# An antibody Fv against a Halothiobacillus helix-hairpin-helix protein

Target sequence: MNMWIKSLVLIFALGAGSMAYAMDKVNLNTATVTQLESVKGIGPKLAGAIVAYRQAHHGFKSLDELKSVKGIGDKKYVKIKNAFSLGAMKSTKP

Starting Fv: VH: EVQLVQSGAEVKKPGESLKISCKGSGYTSTNYWIGWVRQMPGKGLEWMGMIHLRYGYTRYSPSFQGQVTISADKSITTAYLQWSSLKASDTAMYYCARRPGSIDGGGLDPWGQGTLVTVSS VL: DIVMTQTPLSSPVTLGQPASISCRSSQSLVYGNGINLLSWLQQRPGQPPRLLIYKASDRASGVPDRFSGSGAGTDFTLKISRVEAEDVGVYYCMQDKQSPYTFGGGTKVEIK

Predicted starting complex, target first:
Amino acid sequence: MNMWIKSLVLIFALGAGSMAYAMDKVNLNTATVTQLESVKGIGPKLAGAIVAYRQAHHGFKSLDELKSVKGIGDKKYVKIKNAFSLGAMKSTKP
Amino acid sequence: EVQLVQSGAEVKKPGESLKISCKGSGYTSTNYWIGWVRQMPGKGLEWMGMIHLRYGYTRYSPSFQGQVTISADKSITTAYLQWSSLKASDTAMYYCARRPGSIDGGGLDPWGQGTLVTVSS
Amino acid sequence: DIVMTQTPLSSPVTLGQPASISCRSSQSLVYGNGINLLSWLQQRPGQPPRLLIYKASDRASGVPDRFSGSGAGTDFTLKISRVEAEDVGVYYCMQDKQSPYTFGGGTKVEIK
């Protein structure tokens, strides 16, 4: 393997990783427990709390509502908020 | 296919404790809330609170906070409503009802058959 | 708390004729992009409540199409296009937009 091939692979891997990470926010209103747990700082207990909250409130209306979930205070919220997005609430008639 | 089956009618005296049950059947999941609703004789419906069967979180109506305890045993898909000291004014029909697990759902469905609690001296 | 007000208190109806029940909320029941979190329940004599309508206009499974819900915001209506003997009972509106969930006072539908 010559130096040019090794350099190309390194640049490609870093670029692809950065792009994928920047585009993969977890949707608070549709994510499974497993998907929620993929966020640093969210264990099984907090993932369950998020699911229970969104069910009781017909979903999240803002990211700030994460602070109303038991176990998520101001410090935790600031740490995790950028990992999440909101999807559109489903407005479907049967 | 999904049913909520409640424990049988109770006749009690003031000051006695009571725990009534609401068991889900036909479900393969515990990922939903079970609510409790009171209906006093000849009166309308009052939401008392709810519990998440899987995660155990509770919400209480302010009118019932501290008056009853809502609990669950997810291993048998059962929610409970409990009084430490019954009053004559607790005489009522008590229903359990499911809140759908989907955020796209609404209302309370299904309902249990009800548990009549009679408290008299 | 969101106060739910139903009218009329009693609705005597001739068999086969329409019935209409009104529910008014003290606050808007709109959530998100136009979803109205209002349900209608039926309680037949001696029976538990049964869900008829959710999200203001969506019929629950197994509910006949003679039952329809309409309205938005704070004003909602349940209609029974042709009342049958089995429709006798008390009808409640309910909001599940916010805790505590609250019910209307009920409307008794009876055959005259």

The target was a helix-hairpin-helix DNA-binding motif class 1 domain-containing protein from Halothiobacillus. The site centred on its helix from Gly48 to His57 and the following loop, which carries His58, Gly59 and Lys61. The antibody's heavy chain (HC) lay along the helix, while the light chain (LC) and CDR-H3 surrounded the loop.

Binder residues are marked HC or LC, and numbering runs sequentially along each chain rather than by an antibody scheme. Every structure was predicted, and every binding outcome was inferred from those models without any measurement. Each mutant was made from, and compared with, the best design so far, called the baseline.

## The helix face and the His58 loop

Provided HC tryptophan 33 to phenylalanine was present, the binder's hold on the target was predicted to tighten. In CDR-H1, the tryptophan had rested on target Ala52 and Ala56 and hydrogen-bonded to the Ala52 backbone. Phenylalanine gave up that bond and lay against Gln55 and Ala56, while HC Tyr57 shifted from Ala49 to Tyr53 and Ala56. The smaller ring may have let the helix settle more snugly. This mutant became the baseline.

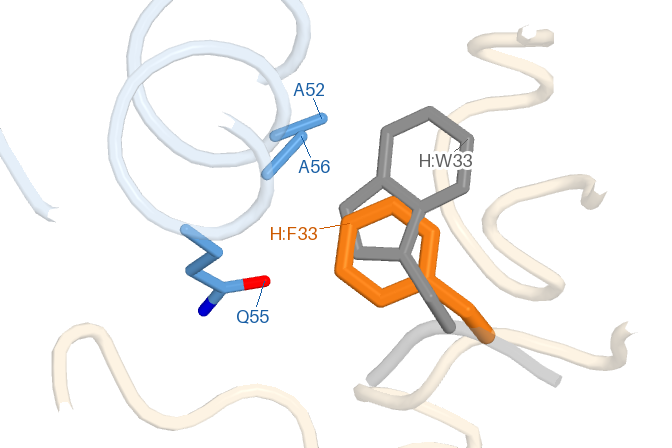
HC tryptophan 33 to phenylalanine, with the old side chain gray, the new one orange, and target Ala52, Gln55 and Ala56 blue. The close-ups each come from a single predicted structure, whose polar contacts are dashed; some don't hold up in repeat predictions, and the text doesn't count them.

Under HC tyrosine 55 to phenylalanine and HC glycine 105 to alanine, predicted binding was severely impaired. The CDR-H2 ring kept target Gly48, Val51 and Ala52 and added Val33, and HC position 105 only grazed His58 either way. A backbone hydrogen bond from LC Lys97 to His58 disappeared, but the contacts did not clearly account for so large a drop.

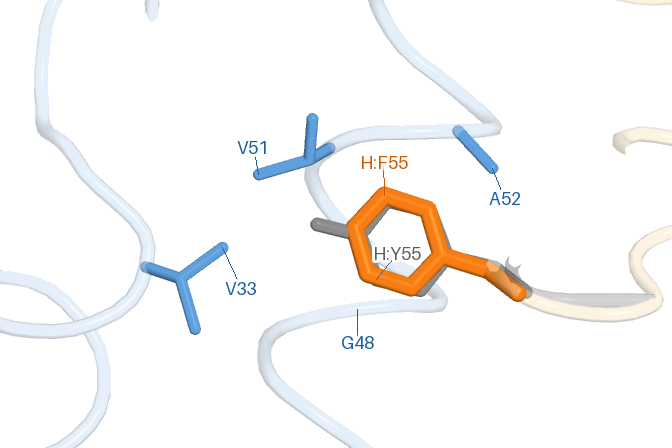
HC tyrosine 55 to phenylalanine, beside target Val33, Gly48, Val51 and Ala52.

Introduced together, HC glycine 105 to alanine and LC leucine 37 to tyrosine were a predicted improvement for binding. The CDR-L1 leucine had simply leaned on target His58, whereas tyrosine also hydrogen-bonded to it, a good match for a ring that is both flat and polar. HC Arg99 gained a bond to His58 as well, and the alanine remained marginal. Both mutations were carried forward.

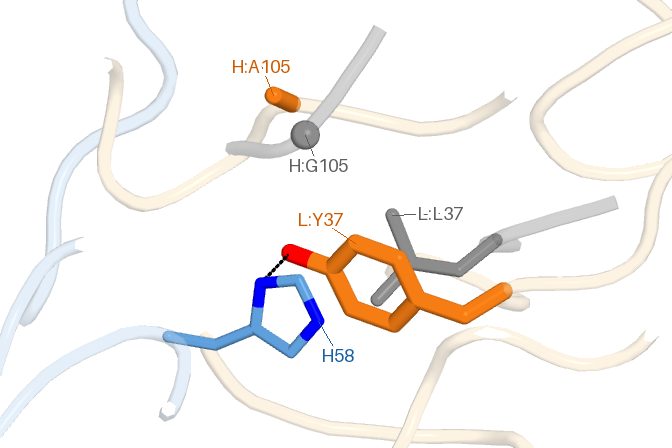
LC leucine 37 to tyrosine and HC glycine 105 to alanine, around target His58.

In silico, reverting LC tyrosine 37 to leucine sharply lowered affinity. Leucine still touched target His58 but could not hydrogen-bond to it, and a new bond from LC Tyr31 to the His58 backbone did not compensate. Because HC Ala105 stayed in place, this mutant isolated the value of the tyrosine, which was kept.

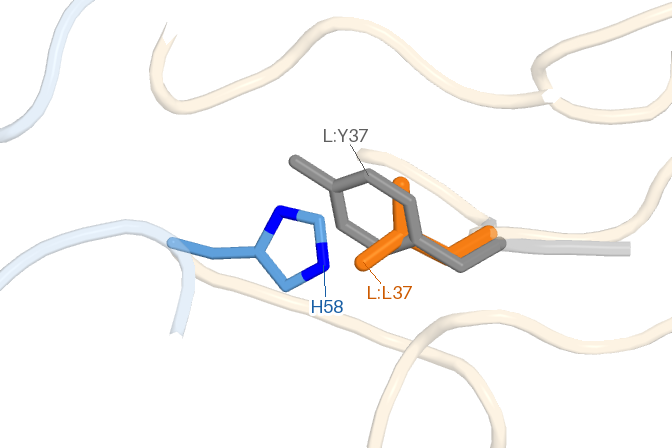
LC tyrosine 37 to leucine, next to target His58.

As long as HC glycine 101 to glutamine and LC tyrosine 31 to leucine were included, the binder was expected to fall far short of the baseline. Leucine preserved the tyrosine's contacts with target His58 and Lys61, but glutamine lost the glycine's backbone hydrogen bond to Gln55. A side chain may have disturbed this stretch of CDR-H3, although neither mutation was tested alone.

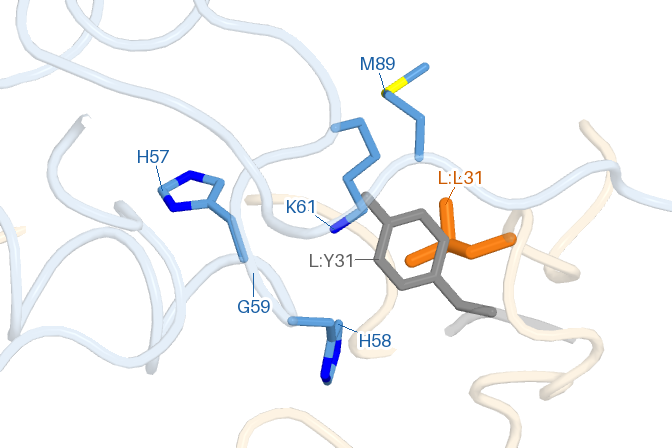
LC tyrosine 31 to leucine, with target His57, His58, Gly59, Lys61 and Met89.

## The light chain at His57 and Lys61

The binder with LC serine 99 to threonine was a predicted hit comparable to the baseline. The CDR-L3 serine had made no consistent contact, while threonine sat against target His57 and hydrogen-bonded to it through both backbone and side chain. Losses elsewhere, including the bond from HC Arg99 to His58, may have offset this. The baseline was unchanged.

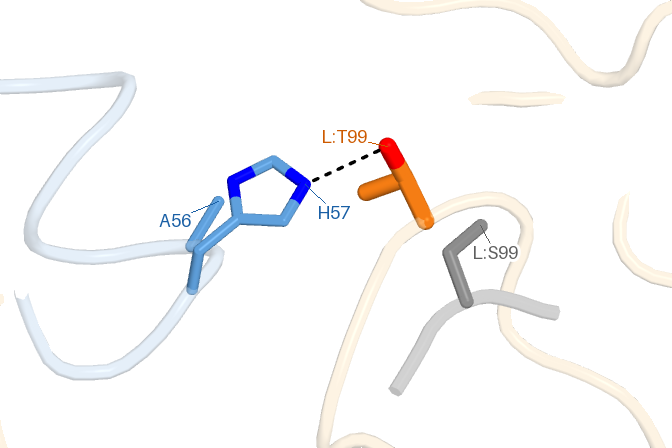
LC serine 99 to threonine, beside target Ala56 and His57.

Provided LC tyrosine 31 to histidine accompanied LC serine 99 to threonine, the modelled hold on the target tightened. The tyrosine had lain against target His58 and Lys61. The smaller histidine hydrogen-bonded to the His57 backbone and touched His58 and Met89, while threonine again engaged His57. Since threonine alone had been neutral, the gain appeared to need the histidine, either by itself or in partnership. Both entered the baseline.

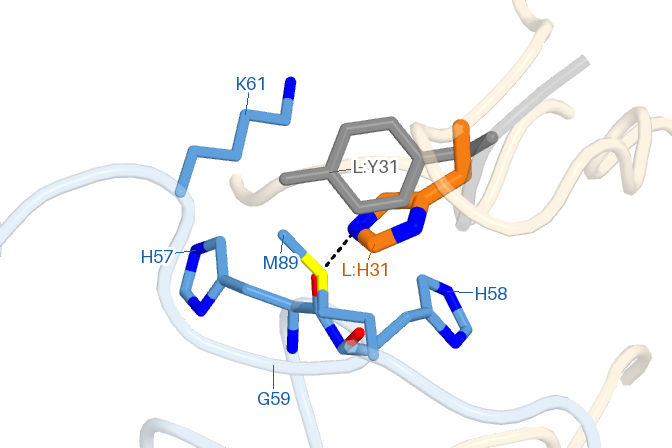
LC tyrosine 31 to histidine, with target His57, His58, Gly59, Lys61 and Met89.

Predicted binding under HC asparagine 31 to glutamine and LC lysine 97 to serine was preserved. The longer glutamine lost the asparagine's hydrogen bond to target Gln55, while serine removed a positive charge from near Lys61. A small loss and relief from repulsion may have cancelled, or neither mattered much. The pair was not kept.

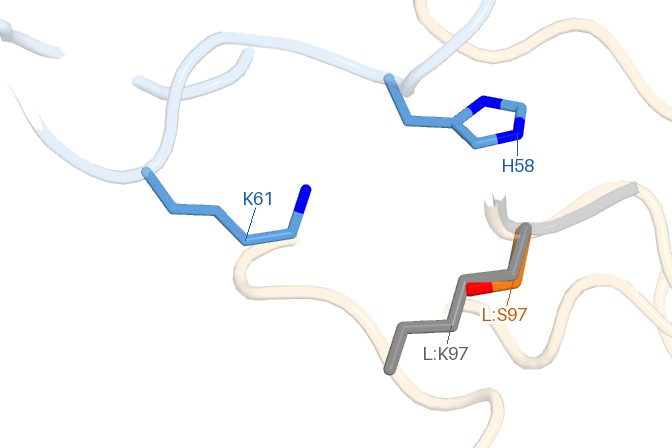
LC lysine 97 to serine, near target His58 and Lys61.

Introduced into the baseline, HC serine 102 to leucine and LC lysine 97 to histidine were a neutral change for computed binding. Both new side chains only brushed the target. The mostly uncharged histidine ended the pairing of like charges with Lys61, and HC Ala105 gained a backbone bond to His58, with no evident benefit. Neither mutation was retained.

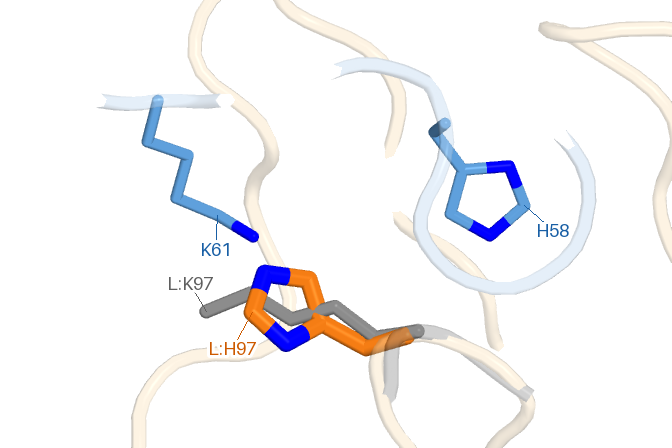
LC lysine 97 to histidine, near target His58 and Lys61.

## The heavy chain along the helix and the target's tail

In silico, HC aspartate 104 to histidine did not appreciably alter affinity. The aspartate had scarcely reached target His58, and histidine instead met Thr92 in the C-terminal tail, while HC Ile103 lost touch with Gly59. A contact with a probably flexible tail may be worth little. The aspartate stayed.

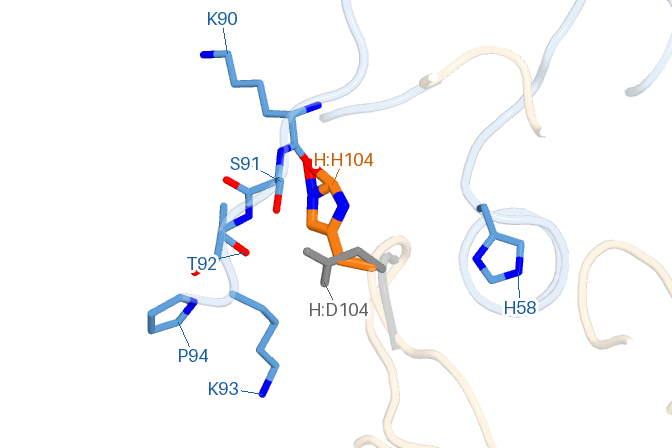
HC aspartate 104 to histidine, with target His58 and Lys90 through Pro94.

As long as HC tyrosine 55 to phenylalanine and LC lysine 97 to valine were included, the binder was predicted to track the baseline closely. Phenylalanine covered target Val33, Gly48 and Val51 just as tyrosine had, and valine removed the charge near Lys61. The hydroxyl looked dispensable here, suggesting that the earlier drop with this ring depended on its partner mutation or its background. The baseline stood.

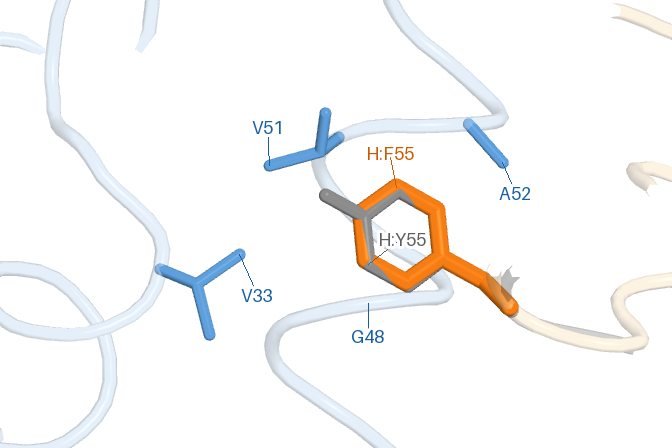
HC tyrosine 55 to phenylalanine, against target Val33, Gly48, Val51 and Ala52.

The binder with HC tyrosine 55 to glutamate was a weaker predicted hit than the baseline. Glutamate reached target Gly48 but lost Val33 and Val51. This nonpolar patch probably suited a broad aromatic ring better than a carboxylate, which is costly to take out of water.

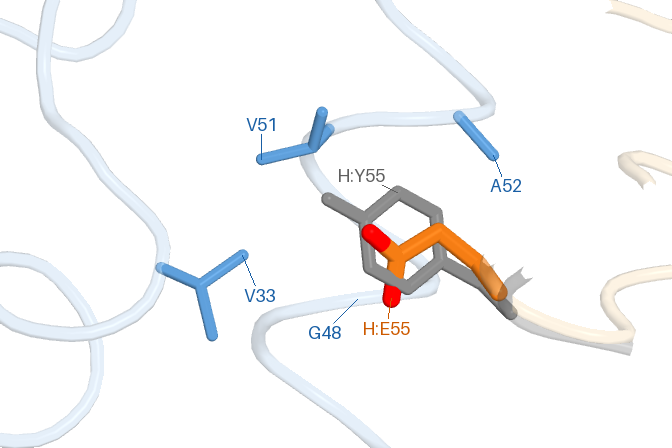
HC tyrosine 55 to glutamate, against target Val33, Gly48, Val51 and Ala52.

With HC serine 102 to lysine present, the binder's hold was predicted to stay about the same. Serine had skimmed target Gln55 and Pro94, and lysine skimmed only Gln55. Like the earlier leucine, it probably faced mostly solvent, and it was not adopted.

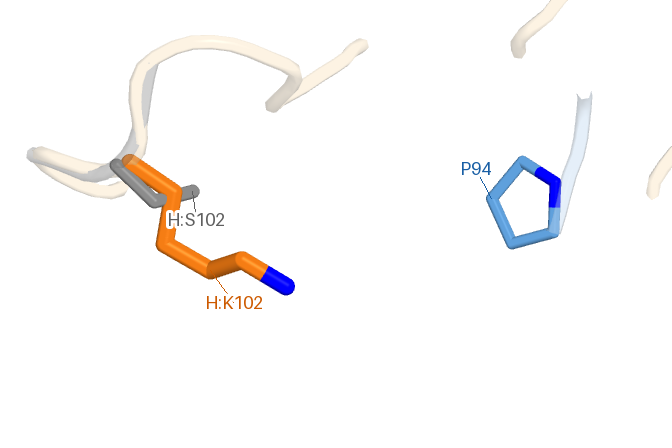
HC serine 102 to lysine, near target Pro94.

Modelled binding under HC threonine 58 to serine was preserved. Neither side chain at this CDR-H2 position made lasting contact with the target, so the missing methyl group apparently cost nothing. Neighbouring HC Arg59 picked up a contact with His57, but the baseline kept its threonine.

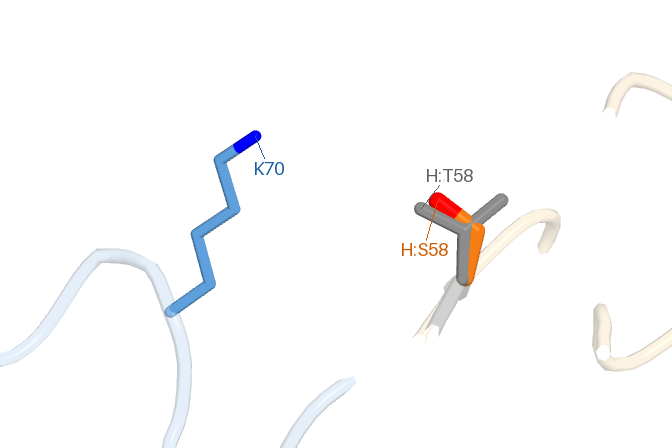
HC threonine 58 to serine, with target Lys70.

## Around Gln55, His58 and the rim

Introduced together, HC glycine 101 to lysine and LC histidine 31 to tyrosine were a large setback for predicted binding. Lysine lost the backbone bond to target Gln55, as glutamine had, and HC Phe33 also came away from Gln55. The tyrosine exchanged histidine's bond to the His57 backbone for one to the Lys61 backbone. Both mutations may have contributed, since one undid part of an earlier gain and the other removed the glycine again.

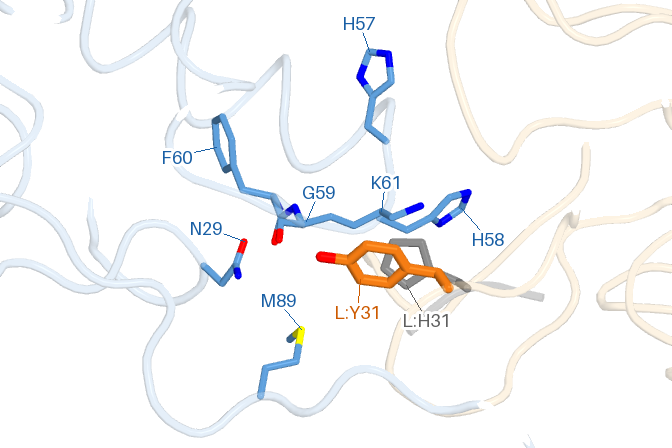
LC histidine 31 to tyrosine, with target Asn29, His57 through Lys61, and Met89.

In silico, LC aspartate 96 to histidine with LC glutamine 98 to serine lowered affinity. The backbone bond from LC position 96 to target His58 survived, while serine lost the glutamine's faint contact with His57 and HC Arg59 left Tyr53. These modest changes did not clearly explain the result or show which mutation was responsible.

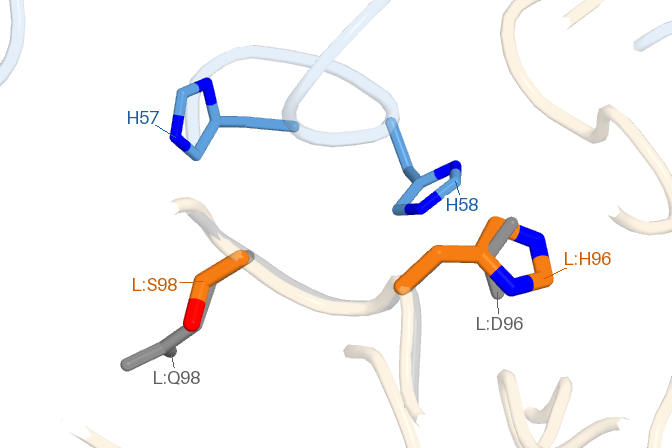
LC aspartate 96 to histidine and LC glutamine 98 to serine, beside target His57 and His58.

As long as HC aspartate 104 to tyrosine and LC asparagine 33 to leucine were included, the binder was expected to stay level with the baseline. Both positions had been marginal. Tyrosine now hydrogen-bonded to the backbone of target Lys90 and leucine rested on Ser91, while HC Ile103 lost Gly59. Extra contact with the tail again brought no net gain, and the pair was set aside.

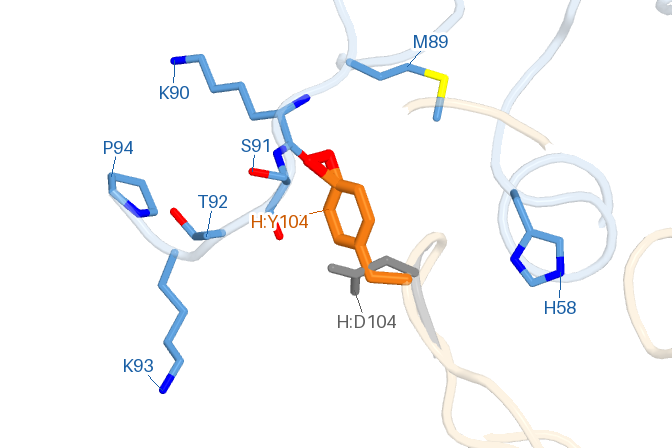
HC aspartate 104 to tyrosine, with target His58 and Met89 through Pro94.

The binder with HC threonine 58 to glutamine and LC tyrosine 37 to leucine was a far weaker predicted hit than the baseline. HC position 58 still had no stable contact, while leucine again forfeited the hydrogen bond to target His58. New bonds to His58 from HC Arg99 and the HC Ala105 backbone did not rescue it. Given the earlier single reversion, the leucine was the likely cause.

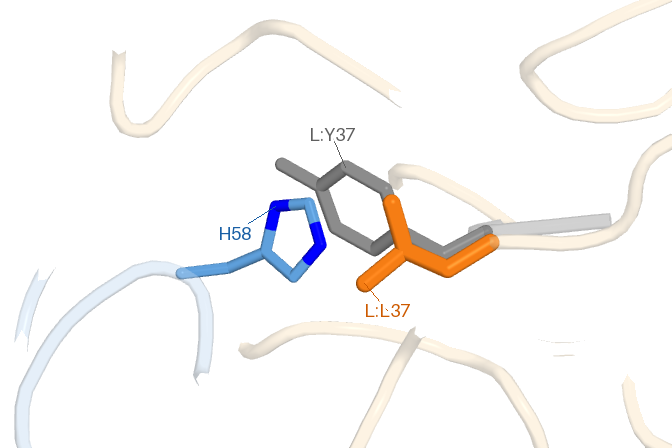
LC tyrosine 37 to leucine, beside target His58.

## The whole interface

The best design was the baseline established by LC tyrosine 31 to histidine and LC serine 99 to threonine. It also carried HC tryptophan 33 to phenylalanine, HC glycine 105 to alanine and LC leucine 37 to tyrosine. Its predicted binding was far better than that of the starting Fv, and its interface was modelled with confidence.

Final Fv: VH: EVQLVQSGAEVKKPGESLKISCKGSGYTSTNYFIGWVRQMPGKGLEWMGMIHLRYGYTRYSPSFQGQVTISADKSITTAYLQWSSLKASDTAMYYCARRPGSIDAGGLDPWGQGTLVTVSS VL: DIVMTQTPLSSPVTLGQPASISCRSSQSLVHGNGINYLSWLQQRPGQPPRLLIYKASDRASGVPDRFSGSGAGTDFTLKISRVEAEDVGVYYCMQDKQTPYTFGGGTKVEIK

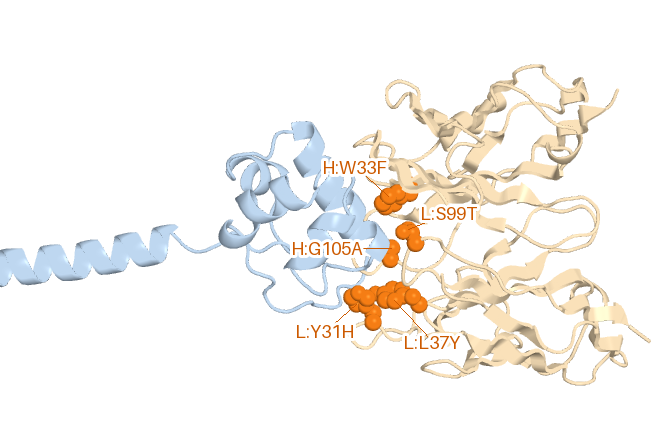
The final complex, with the target pale blue, the binder pale orange and the side chains that differ from the start as orange spheres.

The predictions favored polar rings that both fit against and hydrogen-bonded to target His57 and His58. LC Tyr37 was the clearest case, at least alongside HC Ala105, followed by LC His31 in the company of LC Thr99. Along the helix they favored nonpolar aromatic surface: phenylalanine over tryptophan at HC position 33, and a ring at HC position 55 to cover target Val33 and Val51, with tyrosine the safer choice. Glycine appeared worth keeping at HC position 101 for its backbone bond to Gln55, although it was only ever replaced alongside another mutation.

The models argued against leucine at LC position 37 and a carboxylate at HC position 55, and less directly against long side chains at HC position 101 or changing LC Asp96 and LC Gln98 together. They showed little return from reaching for the target's tail, removing the charge of LC Lys97 or varying HC Ser102.